Designing an antibody Fv against a bacterial nucleotidyltransferase domain-containing protein

How can a binder cover a greasy patch without stranding the charges around it? The mostly helical site on this bacterial nucleotidyltransferase domain-containing protein sets phenylalanine, leucine and methionine beside lysines, arginines and a few acids. Burying the nonpolar groups is favorable, but taking water from a charge is costly unless a partner replaces it. All structures and binding outcomes here are computational predictions, and none has been measured.

Target sequence: MDKRTILNIAQKYINIVSEKYIIEKAFLFGSFAKRKEKKHSDIDIAIVLMNISDFFKVQLDLMKLRRRVDLRIEPHLFSIEDFNETNPLASKIMKTGVELKIKSTTAQQSA

Starting design: VH: QVQLQQSGPDVVRPGVSVKISCKGSGYTSTDYAVHWVKQSHAKSLEWIGVILYGTGLTKYNQKFKGKAAITVDKSSSTAYLELARLTSEDSAIYYCASEDLDTDEEYWGQGTSVTVSS VL: DIVLTQSPATLSVTPGDSVSLSCRASQTVKKDLHWYQQKSHESPRLLIKYTSELESGIPSRFSGSGSGTDFTLSINSVETEDFGMYFCQQDRGTPYTFGAGTKLELK

Co-folded model of the target and the binder:
Amino acid sequence: MDKRTILNIAQKYINIVSEKYIIEKAFLFGSFAKRKEKKHSDIDIAIVLMNISDFFKVQLDLMKLRRRVDLRIEPHLFSIEDFNETNPLASKIMKTGVELKIKSTTAQQSA
Amino acid sequence: QVQLQQSGPDVVRPGVSVKISCKGSGYTSTDYAVHWVKQSHAKSLEWIGVILYGTGLTKYNQKFKGKAAITVDKSSSTAYLELARLTSEDSAIYYCASEDLDTDEEYWGQGTSVTVSS
Amino acid sequence: DIVLTQSPATLSVTPGDSVSLSCRASQTVKKDLHWYQQKSHESPRLLIKYTSELESGIPSRFSGSGSGTDFTLSINSVETEDFGMYFCQQDRGTPYTFGAGTKLELK
């Protein structure tokens, strides 16, 4: 699967997640070249939310929303408090990931 | 296709522990959430907790922390509920239910009766 | 914890009657409200998910409606196989919770 297709899948997923959750930041990350070790490649997507009152429930919802896009998506949930340079995974994502666009349909004045 | 087979009924004395198994067959992936539910003799249903097969991530009802432990063995497609230091209030039917996170299909085990008698 | 209150506790009906079962949540669950049927000596069976989505294999005489805190399960033209217990359940947040149930029985 080429990089452009993977990016489009990730962006579509984030657009759908935005319908249910207010996303602060999102990233496509990981190595698509490492896909040789697995028959199906994971599409790793970091989702950073401002507030998470029930981490398990949100993670579960993110897993279920893959059904509307692509089941190869692997969502990685972060609170904004945990998405900083003291978190090794978050730091790596910020350095090597591709930031995804957060489309706000709540440019509220257009409703 | 997916079927959940629970271990047979247990009659035990107070203070011991029991471990209930929930063996799945027909799973096509590891993207399942397995829930445990207690049904007491008043027919009330209580959610004990859940485990994600793929990651081992768990969440418990606070009421059952210290009482219940949920685990999985992915190699055998089996989930477990362990109940510690049993009392007569733990006498109930215990169900496992799996939720396919890919297809949204839900499957229930047949239930396991636990009777704590003096 | 989100408390689900079901009413009535018991419904006595004749086959062919149409009925509605109520479930009220102590706080909004939006659309995250599900309905189960349980017959004697059987496991619960999912009927309706997400307020109004009929589970595969469930007869179309079952339907669900509502949102937020007030939900209804409707059975159009009750059949003899429909007698049993009906539970609502929310998964808006943990712990997941169930109502105490409504018993549907033959008048």

Binder residues carry the prefix VH or VL and are numbered sequentially along each chain; residues without a prefix belong to the target.

At the start, VH V50, VH L52, VH L57 and VH K59 gather around target F56, while VH L101 lies against L60 and K64. Four acids form salt bridges: VH D31 and VH D102 with R66, VH E99 with K64, and VH D104 with R67. VL T94 hydrogen-bonds to D54, and VL D91 to K57. Each candidate is compared with the parent sequence, meaning the best design so far.

1. What happens with VH V50P in CDR-H2 and VL Y96G in CDR-L3? Result: predicted binding is essentially unchanged. Proline rests against target F56 as valine does, and glycine gives up only the tyrosine's faint contact with K57 and L60. Added packing on F55, Q59 and M63 may offset a backbone hydrogen bond lost between VL T94 and D54. Neither mutation is kept.

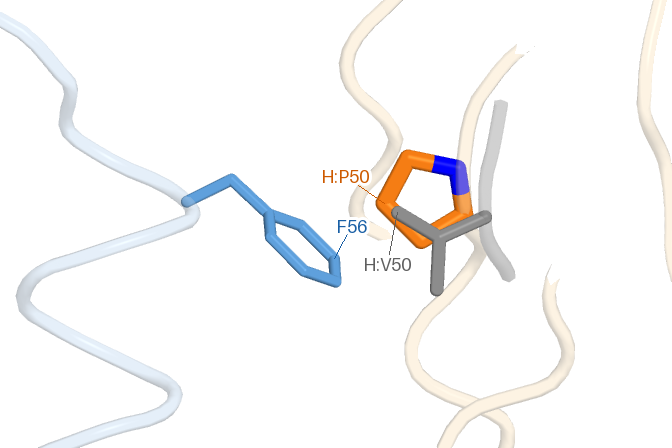
VH V50P beside target F56, with the old side chain gray, the new one orange and the target blue. Only one of the repeated predictions is pictured each time, with dashes for its possible hydrogen bonds; the text goes by what most predictions agree on, which may be fewer bonds.

2. How does VH E99H in CDR-H3 fare with VL T94R in CDR-L3? Result: the candidate ranks far worse and is dropped. No reliable bound arrangement emerges, so any explanation rests on the old contacts. Histidine removes the acid paired with target K64, and arginine replaces the compact threonine bonded to D54. Either loss could matter.

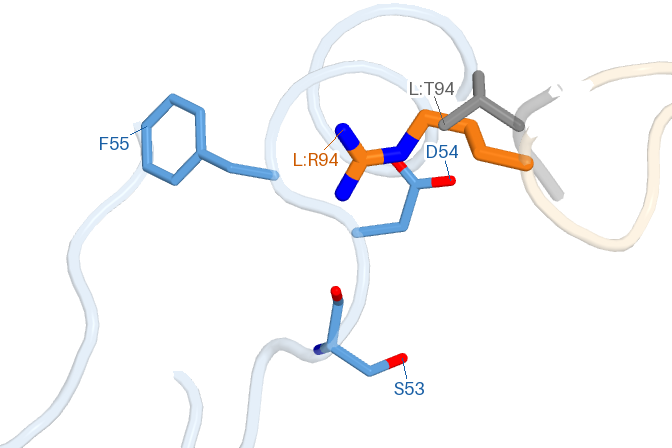
VL T94R overlaid on the parent pose, with target S53, D54 and F55.

3. What follows from VH L57Y in CDR-H2, VH E99D in CDR-H3 and VL R92Y in CDR-L3? Result: predicted binding is reduced. VH Y57 keeps the leucine's contact with target F56, and the shorter acid pairs with R67 as well as K64. VL Y92 leans on K20, whereas the arginine only grazes K57. These contacts do not explain the decline. The parent sequence stays.

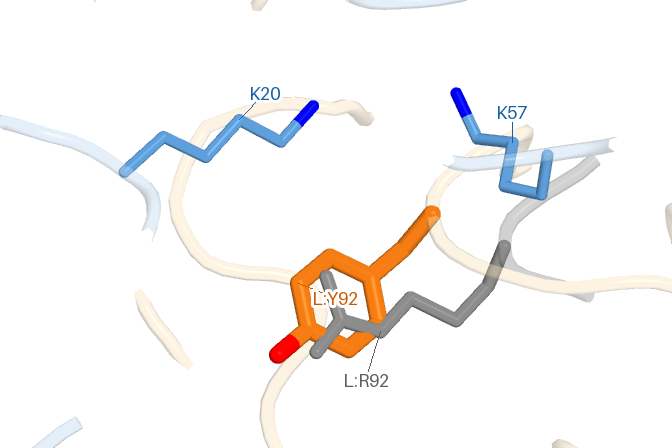
VL R92Y with target K20 and K57.

4. What do VH V50Y in CDR-H2 and VL T94H in CDR-L3 do together? Result: the pair is predicted to diminish binding sharply and is discarded. The Fv cannot be placed with confidence. Tyrosine may crowd target F56 where the smaller valine and proline both fit, and histidine may fail to reproduce the threonine's hydrogen bonds to D54.

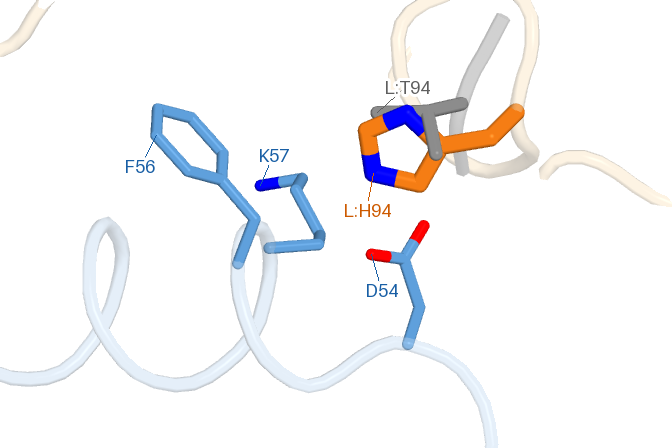
VL T94H overlaid on the parent pose, with target D54, F56 and K57.

5. How does a candidate with VH L52W in CDR-H2, VH D100Y in CDR-H3 and VL Y96D in CDR-L3 compare? Result: it ranks far worse, with no dependable pose, and is set aside. Of the replaced residues, only VH L52 packs firmly, against target F56; VH D100 skims R67, and VL Y96 skims K57 and L60. Tryptophan may be too bulky, though the other mutations could disturb their loops.

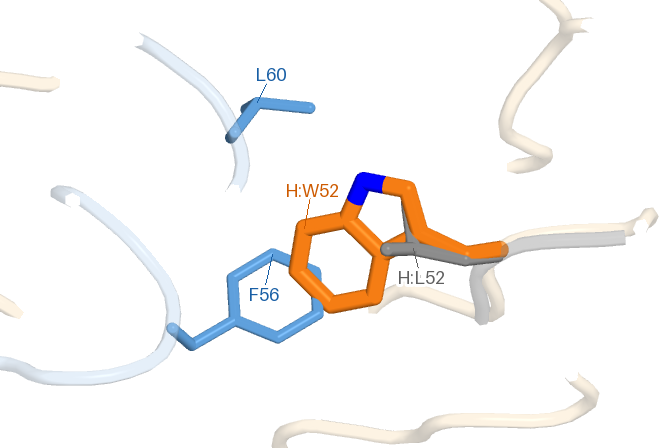
VH L52W overlaid on the parent pose, with target F56 and L60.

6. What is the effect of VH D102E in CDR-H3, VL Y50F in CDR-L2 and VL Y96F in CDR-L3? Result: predicted binding is about the same, and the parent sequence stands. Glutamate retains the contact with target L71 but loses the salt bridge to R66, suggesting that this bridge is dispensable here. Both tyrosines make only marginal contacts, which may be why their hydroxyls can go.

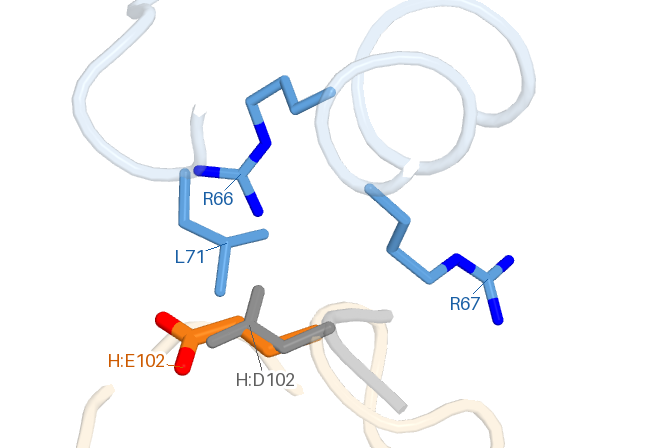
VH D102E with target R66, R67 and L71.

7. What happens when CDR-H3 takes VH L101W and VH D104W? Result: predicted binding is greatly reduced, and neither is retained. The new contacts are too uncertain to read. One large ring replaces the leucine fitted against target L60 and K64, and another removes the acid paired with R67, so crowding and lost charge pairing are both plausible.

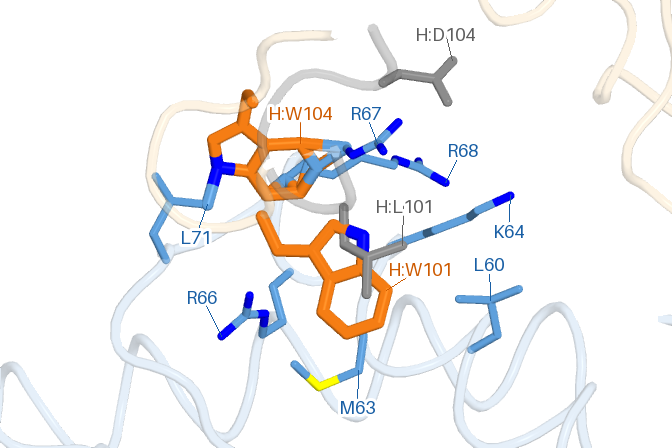
VH L101W and VH D104W with target L60, M63, K64, R66, R67, R68 and L71.

8. Where does VH L52R in CDR-H2 with VH D102Y in CDR-H3 rank? Result: far worse than the parent sequence, which stays. No trustworthy complex is predicted. Arginine would bring a charge to the nonpolar contact with target F56, while tyrosine would put a bulky neutral ring where aspartate meets R66 and L71.

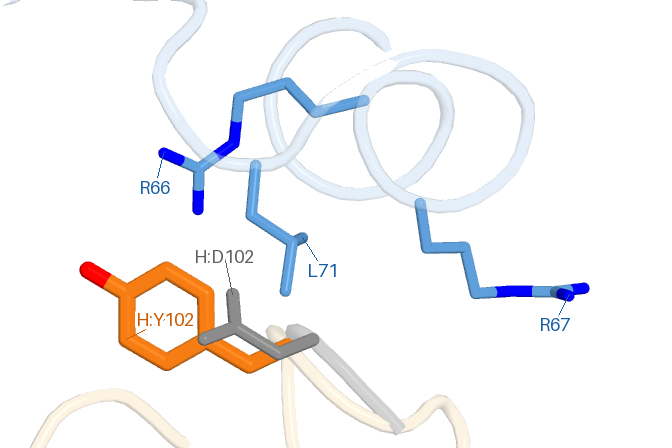
VH D102Y overlaid on the parent pose, with target R66, R67 and L71.

9. What comes of VH E99D and VH D102N in CDR-H3, plus VL T94R in CDR-L3? Result: the candidate ranks far worse and is dropped, its pose unresolved. The original residues engage target K64, R66 and D54, respectively. VH D99 can still reach K64 in candidate 3, and candidate 6 tolerates losing the R66 bridge, so suspicion falls on VL T94R, although it is not tested alone.

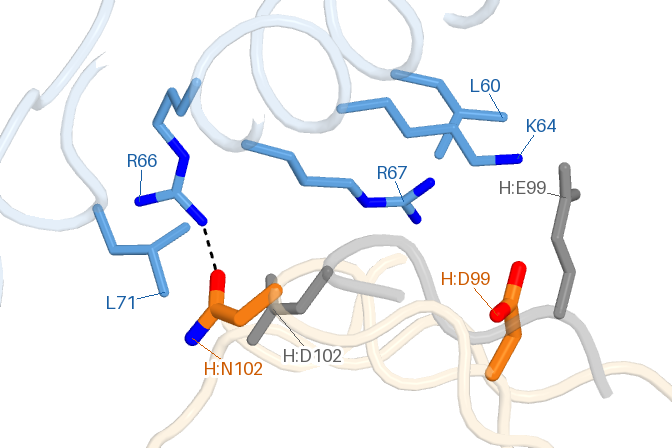
VH D102N and VH E99D with target L60, K64, R66, R67 and L71.

10. How do VH L101V and VH D104Q, both in CDR-H3, affect the design? Result: predicted binding is reduced, so neither is kept. Valine preserves the packing on target L60 and K64 and adds M63, while VH L57 gains F55. Glutamine, however, only brushes K64 and R67. Losing the aspartate's salt bridge and packing with R67 is a likely cost, though the smaller valine may contribute.

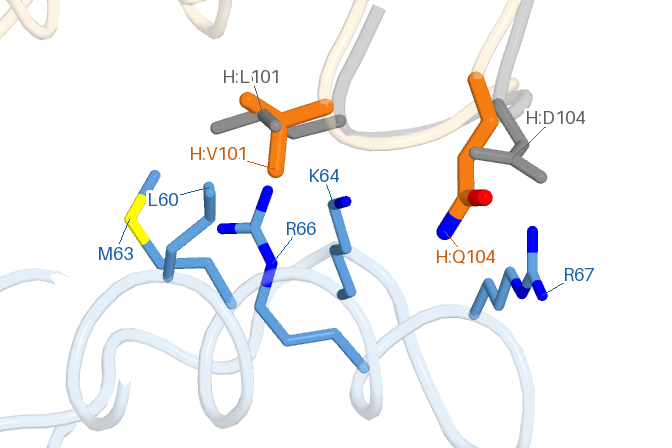
VH L101V and VH D104Q with target L60, M63, K64, R66 and R67.

11. What happens with VH G54R in CDR-H2, plus VL R92K and VL Y96F in CDR-L3? Result: the candidate ranks better and becomes the parent sequence. Where glycine has no lasting contact, arginine reaches target E74 and forms a salt bridge. VL F96 settles against L60, which the tyrosine only grazes, and VL K92 stays as marginal to K57 as its predecessor. VL D91 also gains a bridge to K64. Both charge pairing and nonpolar packing may help, but their shares cannot be separated.

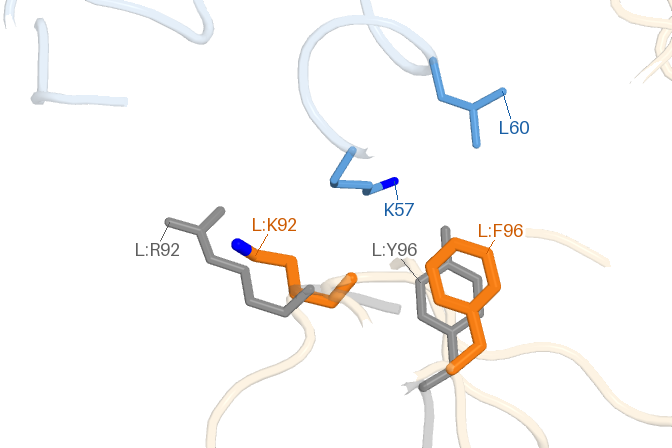
VL R92K and VL Y96F with target K57 and L60.

12. What do VH L52F and VH R54L in CDR-H2 do alongside VL Y50H in CDR-L2? Result: they are predicted to diminish binding greatly and are discarded. Phenylalanine extends the packing from target F56 to Q59 and L60, but leucine cannot replace the salt bridge to E74. Histidine loses slight contacts with K64 and R67, and the bridge from VL D91 to K64 disappears. The lost charge pairs may outweigh the wider packing.

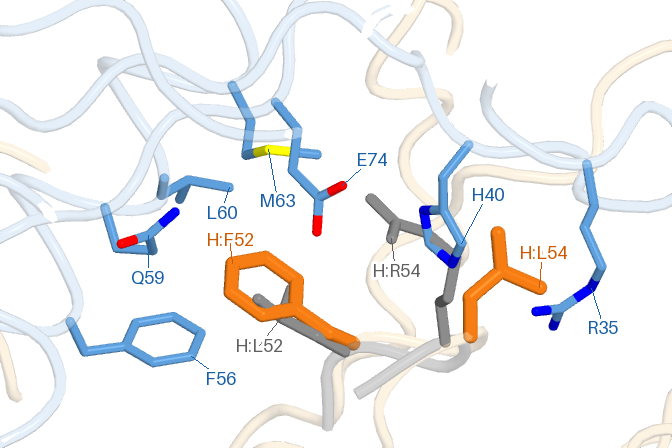
VH L52F and VH R54L with target residues including F56, Q59, L60 and E74.

13. How does VH L52V in CDR-H2 fare with VL T94N in CDR-L3? Result: predicted binding is much reduced, with no convincing pose, and the parent sequence holds. Valine may fall short of target F56, and asparagine may lack threonine's geometry at D54. Keeping these side chains nonpolar and polar, respectively, seems insufficient at one or both positions.

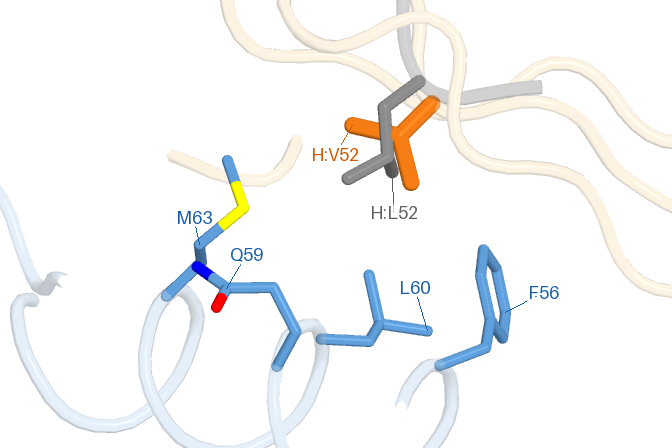
VH L52V with target F56, Q59, L60 and M63.

14. What follows from VH D31Y in CDR-H1, VH D100G in CDR-H3 and VL D32E in CDR-L1? Result: the candidate ranks worse and is not kept. Tyrosine forfeits the salt bridge to target R66. Glycine preserves a backbone hydrogen bond to R67, but neighboring VH L101 loses its hold on L60, K64 and R67, perhaps because the loop is more flexible. The longer VL E32 turns faint contacts with K20 and K57 into salt bridges, though it approaches the like charge of D61. These bridges, and others gained at K57 and R67, apparently fail to cover the losses.

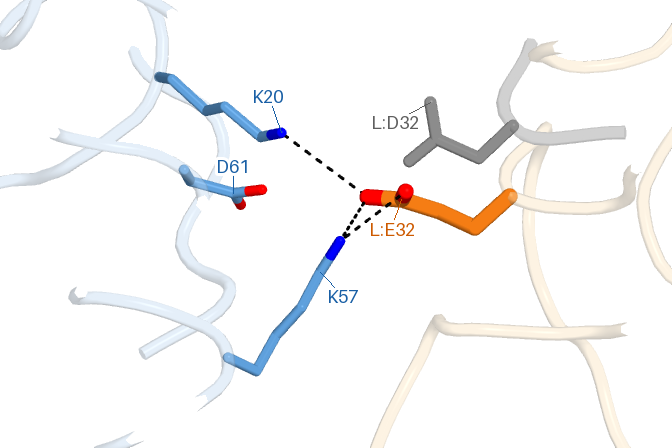
VL D32E with target K20, K57 and D61.

15. What is the effect of pairing VH L57M in CDR-H2 with VL D32E in CDR-L1? Result: predicted binding is improved, and both enter the parent sequence. Flexible methionine keeps the leucine's contact with target F56 and adds Q59. Glutamate again bridges to K20 and K57, which aspartate hardly reaches, despite nearby D61. This time VH L101 keeps its contacts, suggesting that the setback in candidate 14 comes from the accompanying mutations.

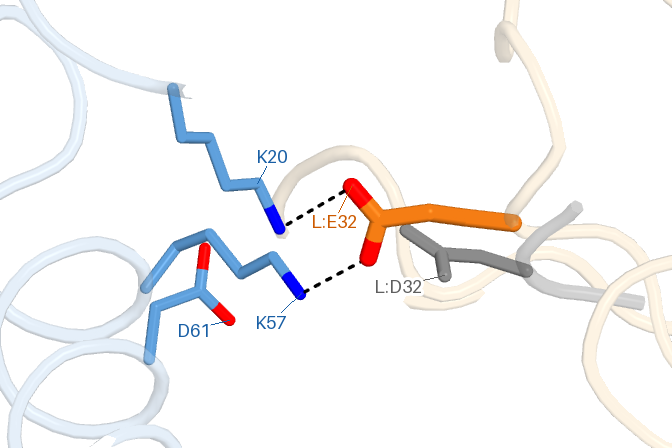
VL D32E beside target K20, K57 and D61.

16. What comes of VH D31N in CDR-H1 and VH T55I in CDR-H2? Result: the pair is predicted to boost binding and is carried forward. Asparagine trades the salt bridge with target R66 for packing on that residue and a hydrogen bond to the M63 backbone. Isoleucine rests against Q59, where threonine has no stable contact, and VH L52 gains M63. A closer fit seems to outweigh the loss of two VL salt bridges, to K20 and K64, and of VH D104's packing on R67.

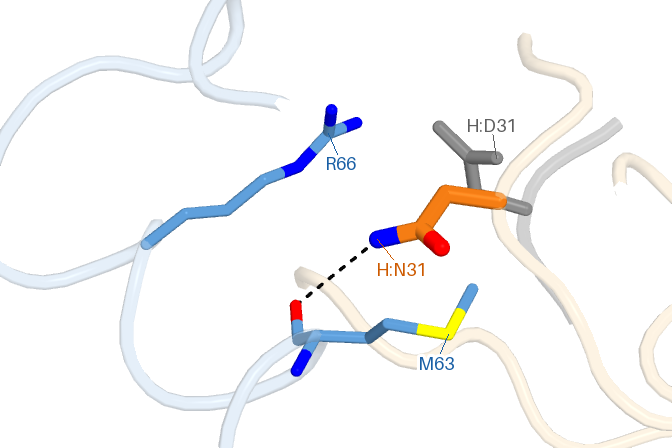
VH D31N with target M63 and R66.

17. How does a candidate with VH R54F in CDR-H2, VH L101R in CDR-H3 and VL Y50L in CDR-L2 compare? Result: it ranks far worse and is dropped. Phenylalanine gives up the salt bridge to target E74. Arginine abandons the leucine's packing on L60, M63 and K64 and, although it makes a backbone hydrogen bond to R66, sets a positive charge beside it. VL L50 loses only a glancing contact with K64, but other VH contacts with M63 and Q59 also vanish. Repulsion and lost contacts probably combine.

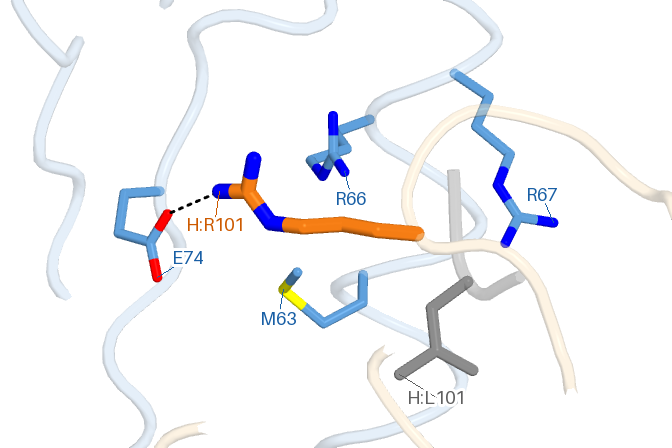
VH L101R with target M63, R66, R67 and E74, the parent binder overlaid on the new pose.

The best design overall is candidate 16, which ranks far better than the start and has a confidently predicted interface. It carries VH D31N, VH G54R, VH T55I, VH L57M, VL D32E, VL R92K and VL Y96F.

Final design: VH: QVQLQQSGPDVVRPGVSVKISCKGSGYTSTNYAVHWVKQSHAKSLEWIGVILYRIGMTKYNQKFKGKAAITVDKSSSTAYLELARLTSEDSAIYYCASEDLDTDEEYWGQGTSVTVSS VL: DIVLTQSPATLSVTPGDSVSLSCRASQTVKKELHWYQQKSHESPRLLIKYTSELESGIPSRFSGSGSGTDFTLSINSVETEDFGMYFCQQDKGTPFTFGAGTKLELK

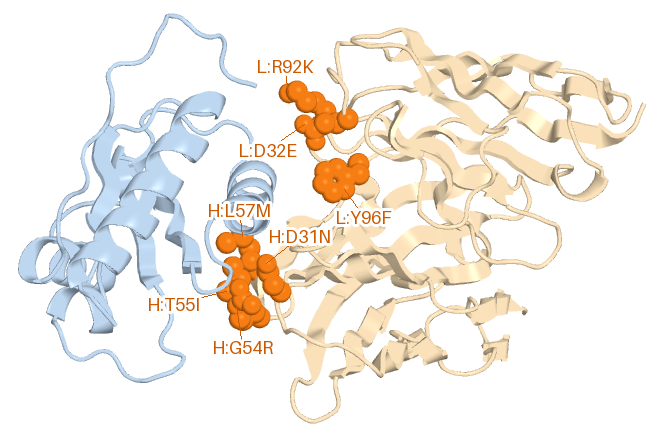
The final complex, with the target pale blue, the binder pale orange and side chains that differ from the start as orange spheres.

What does this target want from a binder? Because the mutations come in groups, each preference is an inference. At the center, the predictions favor moderately sized nonpolar side chains: VH V50 and VH L52 against target F56, VH I55 against Q59, VH M57 across F55, F56 and Q59, and VH L101 along L60, M63 and K64.

Around that patch, they favor complementary charges with enough reach: VH E99 for target K64, VH D104 for R67, VL E32 for K57 and VH R54 for E74. Small neutral hydrogen-bonding residues suit two other spots, VL T94 at D54 and VH N31 at the M63 backbone. Salt bridges to R66 appear more negotiable.

The predictions argue against large rings at VH positions 50, 52 and 101, arginine in place of either central leucine, and removing the charges that face target K64, R67 and E74. VH L52 and VL T94 are best left alone, since every candidate that changes either ranks far worse. Extra salt bridges appear to help only while the central packing stays intact.